The target is very short patch repair endonuclease from Lactobacillaceae.

Target sequence: MAYEFKTDPRTSKRMSKVHSTEGKDEVIIRKILWKNGIHYRKNYKDLPGKPDIALTKYKVAVFIDGEFWHGYDWENYKKHIESNRDYWIPKIERNMKRDQEVNAKLKEMGWTVLRFWSKQVLKNPEYYAELIMVYTRSDE

Starting nanobody, numbered sequentially along the chain: QLQLVESGGGLVQAGGSLRLSCTASGSAVIMGWFRQGPGKEREFVAVIRVSDGATRYVDSVKGRFTISRDNAKNTLYLQMNSLKSEDTAVYYCAAFSGDDMDETYWGKGTRVTVSS

Backbone model:
């Protein structure tokens, strides 16, 4: 039985904001890494989950997740989804499960996995860049 | 559930020193100090990688602040020397698990006030 999708202007606006925010978050982090001489690959499809940033020399995989898409504060947020719940709840929960499976697979491959929330990155990008760069030891 | 308890904040004159402590109830892969000045966003001060002691500092505190860790006591320190009025902030201990949850745990903070 096909899911009937009901368009909600608030949902459309939220989806648009999430995509735009994720682009800015990655750019800010990559600029900091570049300024510090850190070599990275972006959108690295040779790894499970296609990390947004991969430091291949150090085996560090970085994901910067949009809060809506990846279930930030999910038990609370799930209660506040008002429309198209039969579409969104399973989709977000599937993303969350996939995130856990990706993390586990990368760790089995010997990678360090860092998974950050997009809005938190935007609020303090230098903090999150420092968490990444402590694995490079370039300033020691 | 990792718990972090800070201490050592207080009032100090410019040029003075303070040592902050943070006792952790469990393990993390990165620990650090962050601060939030009046009307400002929380900013990075220093981090230490638990496994080997590698450190990073914000430029404004290099040469004045030293982050260190006592593994036996599971305690993180921040030695703050040559304090300036711009160092006035609430200082937060942070610990990052680096596991599947990618959680950062925060202490309640300890206030440092630097008077001229």
């Amino acid at each position: 039985m096909a899911y009937e999708f009901k368009t909600d202007p608030r949902t459309s606006k939220r989806m648009s904001k999430v995509h735009s925010t994720e682009g800015k978050d990655e750019v800010i982090i990559r600029k900091i890494l570049w300024k510090n001489g850190i070599h990275y690959r972006k959108n690295y499809k040779d790894l499970p989950g296609k990390p947004d940033i991969a430091l291949t020399k150090y085996k560090v995989a970085v994901f910067i997740d949009g809060e809506f898409w990846h279930g930030y504060d999910w038990e609370n947020y799930k209660k506040h989804i008002e429309s198209n719940r039969d579409y969104w709840i399973p989709k977000i929960e599937r993303n969350m499960k996939r995130d856990q499976e990706v993390n586990a697979k990368l760790k089995e491959m010997g990678w360090t996995v860092l998974r950050f929330w997009s809005k938190q990155v935007l609020k303090n990008p230098e903090y999150y860049a420092e968490l990444i760069m402590v694995y490079t030891r370039s300033d020691e | 559930q990792l718990q972090l308890v800070e201490s050592g904040g207080g009032l100090v004159q410019a040029g003075g020193s303070l040592r902050l402590s943070c006792t952790a109830s469990g393990s993390a892969v990165i620990m650090g100090w962050f601060r939030q000045g009046p009307g400002k966003e929380r900013e990075f001060v220093a981090v230490i990688r638990v496994s080997d002691g590698a450190t990073r500092y914000v430029d404004s505190v290099k040469g004045r602040f030293t982050i260190s860790r006592d593994n036996a006591k599971n305690t993180l320190y921040l030695q703050m020397n040559s304090l300036k009025s711009e160092d006035t902030a609430v200082y937060y201990c942070a610990a990052f698990s680096g596991d599947d949850m990618d959680e950062t745990y925060w202490g309640k903070g300890t206030r440092v006030t630097v008077s001229s």

Every structure and outcome here reflects a computed view of the interface, not a laboratory measurement.

## Trial 1: R49K

The swap R49K, in the binder's second binding loop, gave a better predicted binder and became the current lead. Lys49 lay against target Val134 and Tyr135, as arginine had. The slimmer side chain may have suited this hydrophobic patch, though the unchanged contacts did not explain the gain.

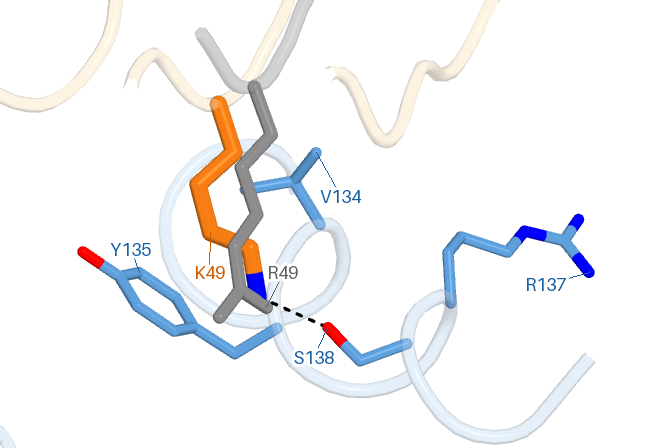
R49K near target Val134 and Tyr135, with the old side chain gray, the new one orange and target residues blue. In every panel, a dashed line is a polar contact in that particular model; some don't hold up in repeat predictions, and the text doesn't count them.

## Trial 2: R56N

With R56N, computed binding went down sharply. Binder Arg56 had formed a salt bridge with target Glu130 and stretched across Met133, Val134 and Arg137. The variant could not be placed reliably, perhaps because short, neutral asparagine offered neither the reach nor the charge.

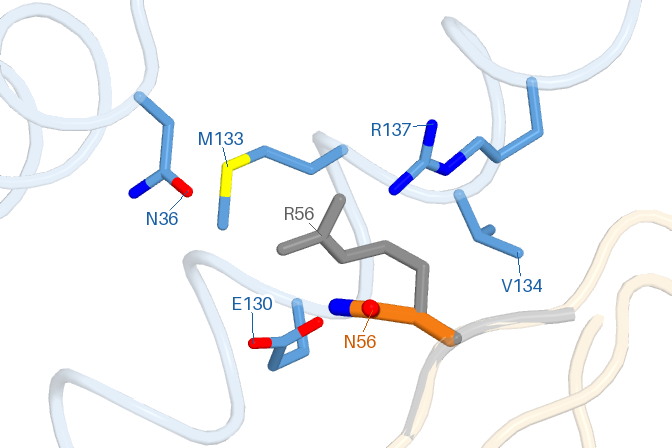
R56N laid onto the earlier pose, beside target Glu130, Met133, Val134 and Arg137.

## Trial 3: I30M and A54E

Together, I30M and A54E made a far poorer predicted binder. Binder Ile30 had nestled against target Leu131, Val134 and Tyr135, and binder Ala54 against target Arg137. No dependable pose emerged, so the cost of a more flexible methionine could not be separated from that of an added negative charge.

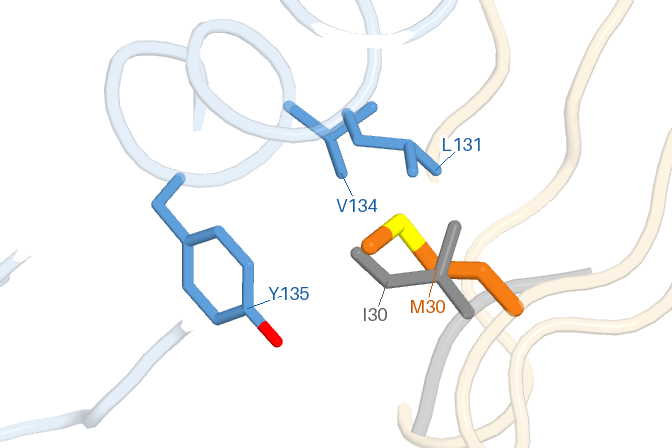
I30M beside target Leu131, Val134 and Tyr135.

## Trial 4: F96E and M101Q

Predicted affinity was much lower after F96E and M101Q, both in the binder's third binding loop. Phe96 had covered target Leu114, Phe116 and Leu131, while Met101 had met target Asp65, Arg115 and Trp117. The variant's placement was uncertain. Both swaps made nonpolar side chains polar, and either could have been responsible.

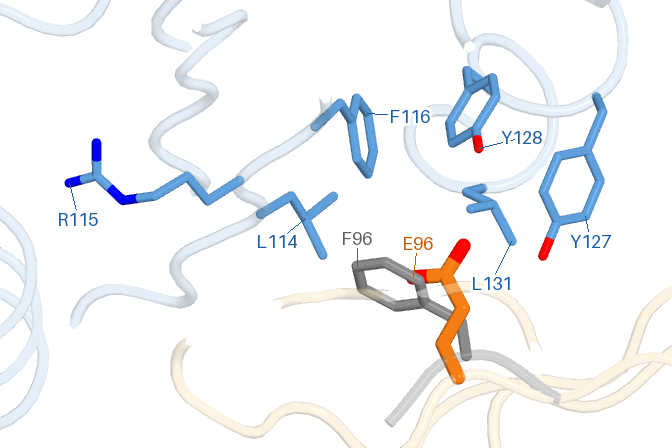
F96E laid onto the earlier pose, near target Leu114, Phe116 and Leu131.

## Trial 5: I30V and T55Y

The pair I30V and T55Y was predicted to boost binding, and both joined Lys49 in the current lead. The binder's smaller Val30 still reached target Leu131, Val134 and Tyr135. Where Thr55 had only grazed the target, Tyr55 made a backbone hydrogen bond to target Arg137. Binder Thr104 also gained a hydrogen bond to target Tyr128. Neither swap could be credited alone.

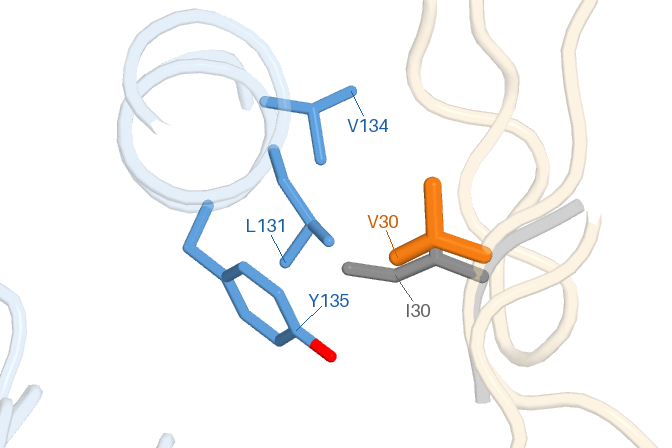
I30V against target Leu131, Val134 and Tyr135.

## Trial 6: V29F and K49R

Combining V29F with K49R gave weaker predicted binding. Binder position 29 merely brushed target Tyr135 with either side chain, and position 49 stayed against target Val134 and Tyr135. The contacts offered no explanation. The result agreed with the earlier preference for lysine, although Phe29 may have contributed.

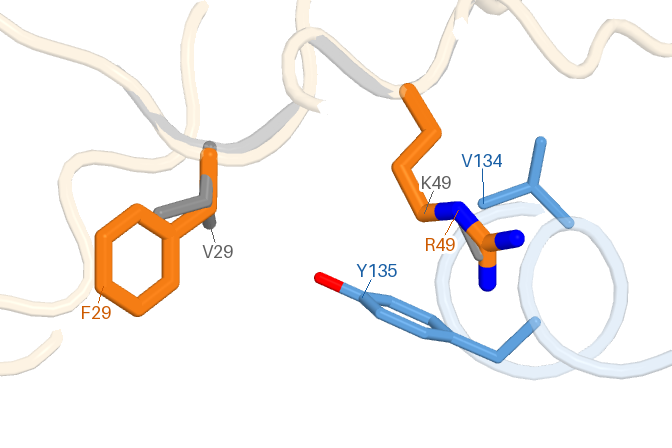
K49R and V29F near target Val134 and Tyr135.

## Trial 7: V29I and F96R

After V29I and F96R, computed binding was about the same. Binder Ile29 remained peripheral, while Arg96 kept phenylalanine's contacts with target Phe116 and Leu131, possibly through its hydrocarbon stem. Binder Thr104 lost its hydrogen bonds to target Tyr127 and Tyr128. New contacts, from binder Phe44 to target Tyr127 and binder Tyr55 to target Ser138, may have compensated. Neither swap was kept.

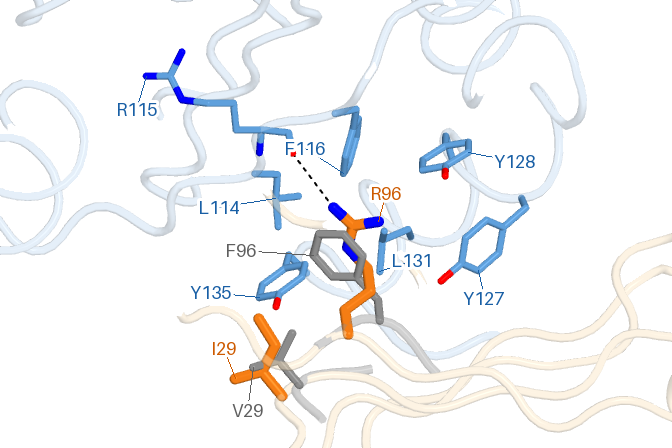
F96R and V29I with target Phe116, Leu131 and Tyr135.

## Trial 8: V47Y and R56S

The swaps V47Y and R56S were predicted to diminish binding greatly. Binder Val47 had rested on target Val134, which binder Arg56 also touched. Tyrosine may have crowded that spot, and serine could not replace the salt bridge to target Glu130, but without a trustworthy pose the cause remained open.

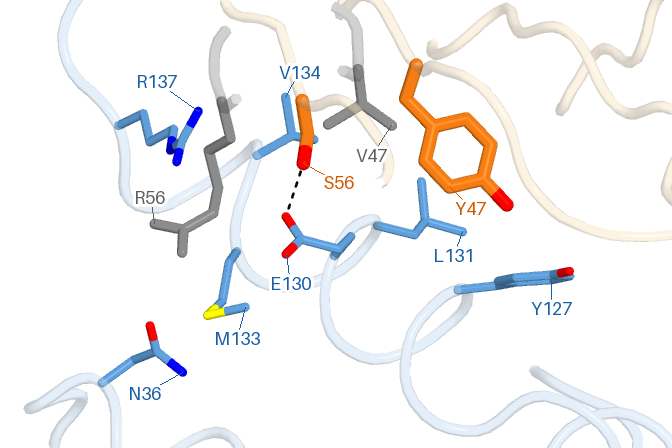
R56S and V47Y near target Glu130, Met133 and Val134.

## Trial 9: R56N

Applied to the updated current lead, R56N again gave a far poorer predicted binder, with no well-defined pose. The swaps at binder positions 30 and 55 had apparently not relieved the need for arginine's salt bridge and packing along the target helix.

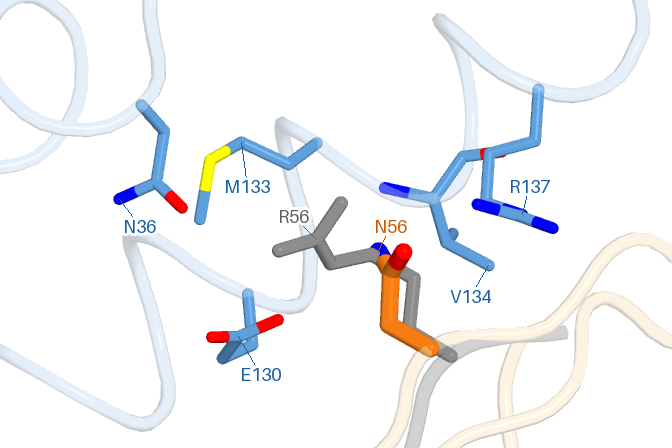
R56N beside target Glu130, Met133, Val134 and Arg137.

## Trial 10: V30F and T104I

Predicted binding was far weaker with V30F and T104I. Binder Phe30 touched the same target residues as valine, but binder Val47 lost contact with target Val134. Lacking a hydroxyl, binder Ile104 leaned on target Tyr127 and Tyr128 without threonine's hydrogen bonds. A new contact between binder Phe44 and target Tyr127 apparently could not offset these losses.

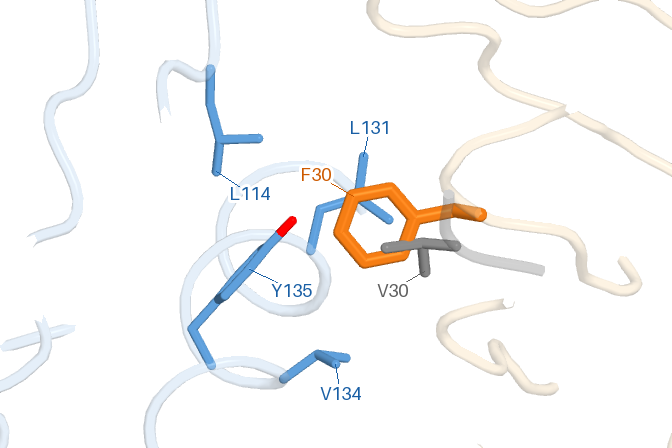
V30F among target Leu114, Leu131, Val134 and Tyr135.

## Trial 11: R56H and A95T

When R56H was paired with A95T, computed binding went down steeply. Binder Ala95 had scarcely reached target Tyr127, whereas Arg56 had made extensive contacts. Shorter, mostly neutral histidine was therefore a plausible cause, but the variant had no reliable pose and threonine could also have hurt.

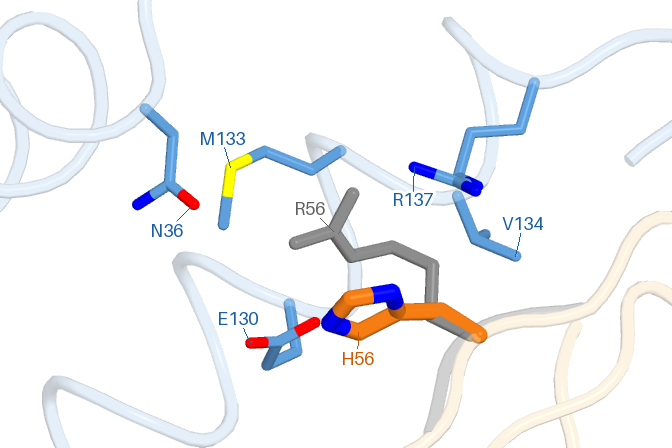
R56H laid onto the earlier pose, near target Glu130, Met133 and Arg137.

## Trial 12: V30F

On its own, V30F lowered predicted affinity. The ring met target Leu131, Val134 and Tyr135, yet binder Val47 again parted from target Val134, suggesting that the extra bulk disturbed nearby packing. The loss was smaller than in trial 10, implying that T104I had added to the damage there.

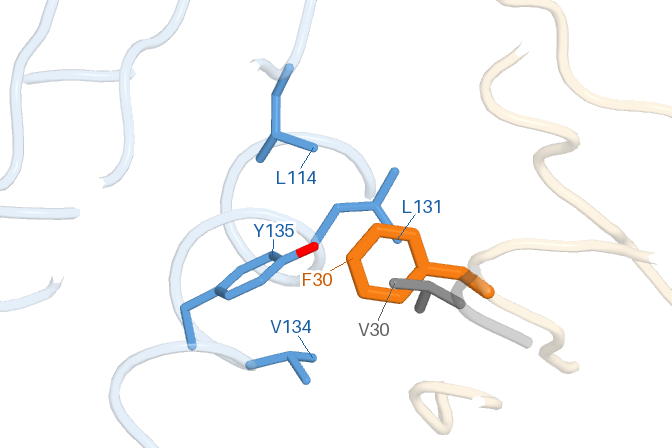
V30F facing target Leu131, Val134 and Tyr135.

## Trial 13: F96P

The swap F96P left predicted affinity essentially unchanged and was not retained. The pose shifted, and binder Pro96 only skimmed target Tyr127 and Leu131. As in trial 7, binder Thr104 lost its hydrogen bonds while Phe44 and Tyr55 gained contacts, so the interface seemed able to adjust to the missing aromatic ring.

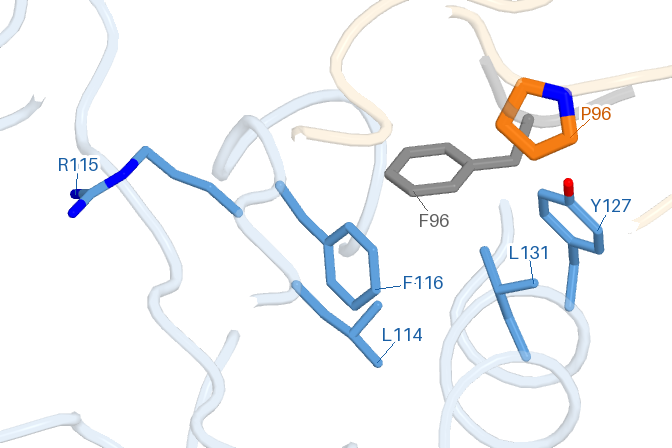
F96P near target Phe116, Tyr127 and Leu131.

## Trial 14: R56Y

The R56Y variant was a poorer predicted binder. It adopted a different pose, with binder Tyr56 against target Phe68, Ile81 and Trp88. Tyrosine could not form a salt bridge with target Glu130, and the relocation suggested that arginine had helped to specify the binding site.

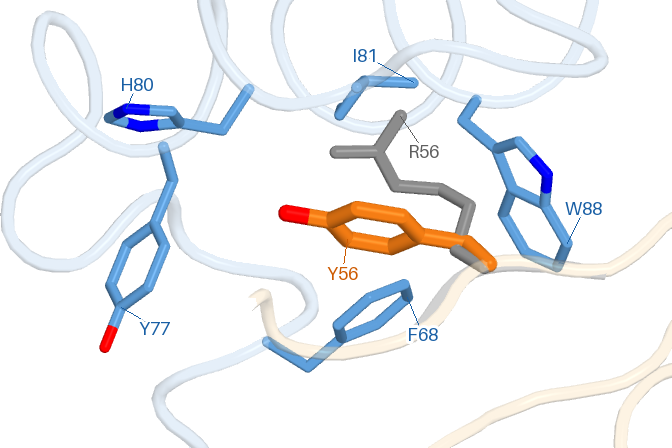
R56Y near target Phe68, Ile81 and Trp88, with the old binder laid onto the new pose.

## Trial 15: R56Y and D102G

Together, R56Y and D102G gave much weaker predicted binding, and no convincing pose remained. Glycine removed the side chain with which binder Asp102 had touched target Arg115, and may have loosened the loop. Comparison with trial 14 suggested that D102G carried its own cost, at least alongside Tyr56.

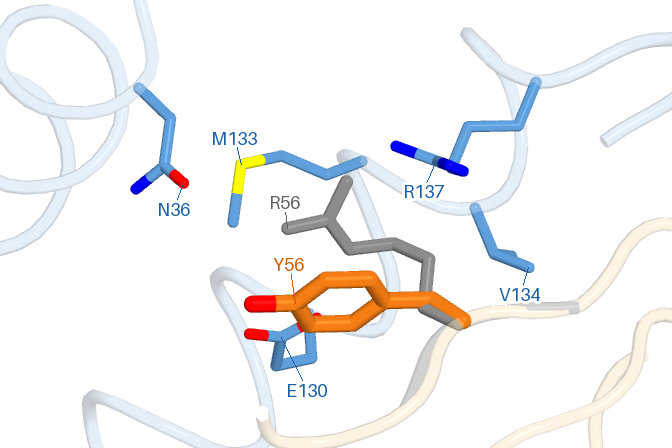
R56Y laid onto the earlier pose, beside target Glu130, Met133 and Val134.

## Trial 16: F96W and D102V

Computed binding went up with F96W and D102V, and both entered the current lead. Binder Trp96 lay on target Tyr127 and Leu131, giving up phenylalanine's contact with Phe116. Binder Val102 covered target Leu114 and Phe116 and formed a backbone-to-backbone hydrogen bond with target Arg115. Valine is nonpolar and favors extended backbones, which plausibly suited this target strand, though neither swap was tested alone.

Elsewhere, binder Asp99 and Asp100 gained backbone hydrogen bonds to target Lys107 and Asn103, respectively. Target Tyr127 lost contact with binder Thr104 but met binder Arg42.

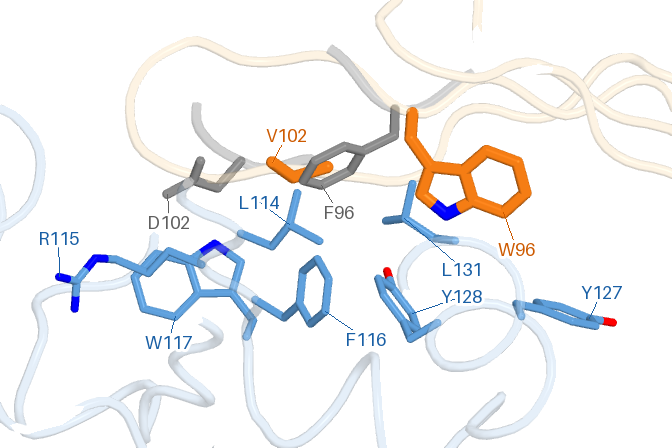
D102V and F96W with target Leu114, Arg115, Phe116, Tyr127 and Leu131.

## Trial 17: W96F and G98Q

The combination of W96F and G98Q was predicted to diminish binding. Binder Phe96 settled on target Leu114, Phe116 and Leu131, and Gln98 added a hydrogen bond to the backbone of target Val113. However, binder Arg42, Arg56 and Thr104 lost their respective interactions with target Tyr127, Arg137 and Tyr128. Those losses may have outweighed the new bond, whichever swap caused them.

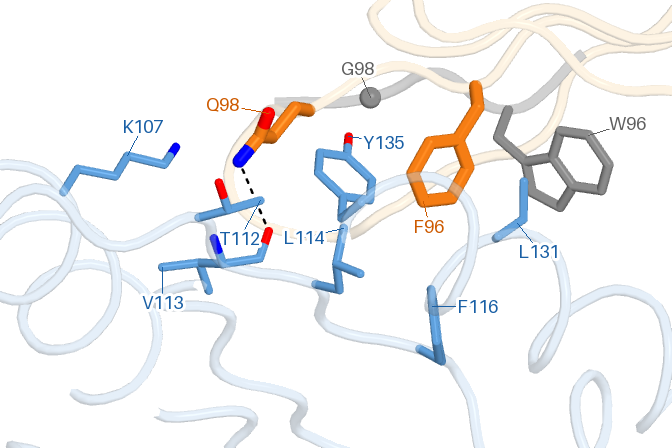
W96F and G98Q near target Val113, Leu114, Phe116 and Leu131.

## Trial 18: R56H

With R56H alone, predicted affinity was lower. Binder His56 hydrogen-bonded to target Glu130 and Arg137 but lacked arginine's salt bridge and its packing against Met133 and Val134. Binder Ala54 also lost touch with target Arg137. Hydrogen bonds seemed an incomplete substitute for charge and reach.

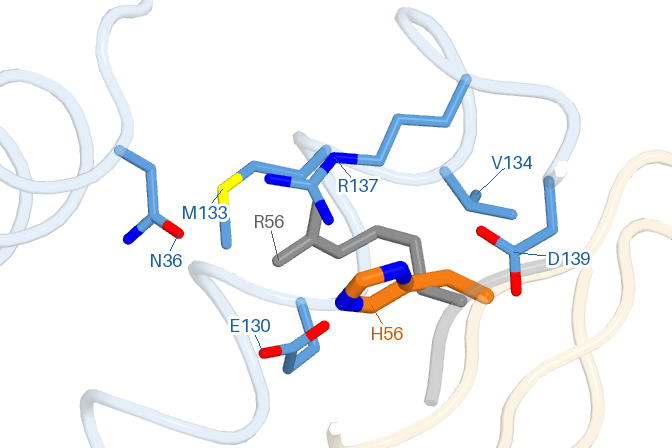
R56H beside target Glu130, Met133, Val134 and Arg137.

## The final design

The best design came from trial 16 and carried I30V, R49K, T55Y, F96W and D102V. It was a far better predicted binder than the start, with an interface modelled at moderate confidence.

Final sequence: QLQLVESGGGLVQAGGSLRLSCTASGSAVVMGWFRQGPGKEREFVAVIKVSDGAYRYVDSVKGRFTISRDNAKNTLYLQMNSLKSEDTAVYYCAAWSGDDMVETYWGKGTRVTVSS

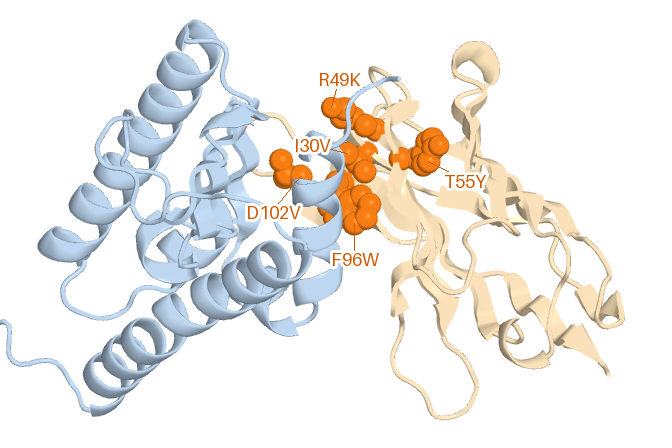
The final complex, with the target pale blue, the binder pale orange and side chains that differ from the start as orange spheres.

## What the target wants

The predictions most consistently favored arginine at binder position 56, where it paired with target Glu130 and lay along Met133 and Val134. Every variant with asparagine, serine, histidine or tyrosine there fared worse. On the same target helix, they favored compact valine over bulky phenylalanine at binder position 30, and lysine over arginine at 49. Binder Tyr55 was favored in combination with Val30.

In the binder's third loop, the preferred pair was Trp96, against target Tyr127 and Leu131, and Val102, against the target strand from Leu114 to Phe116. Binder position 96 also tolerated proline, and arginine alongside V29I. The predictions favored keeping the hydroxyl of binder Thr104 for target Tyr128, and avoiding both glycine at 102 and the polar pair Glu96 and Gln101, although these last lessons rested on combined swaps.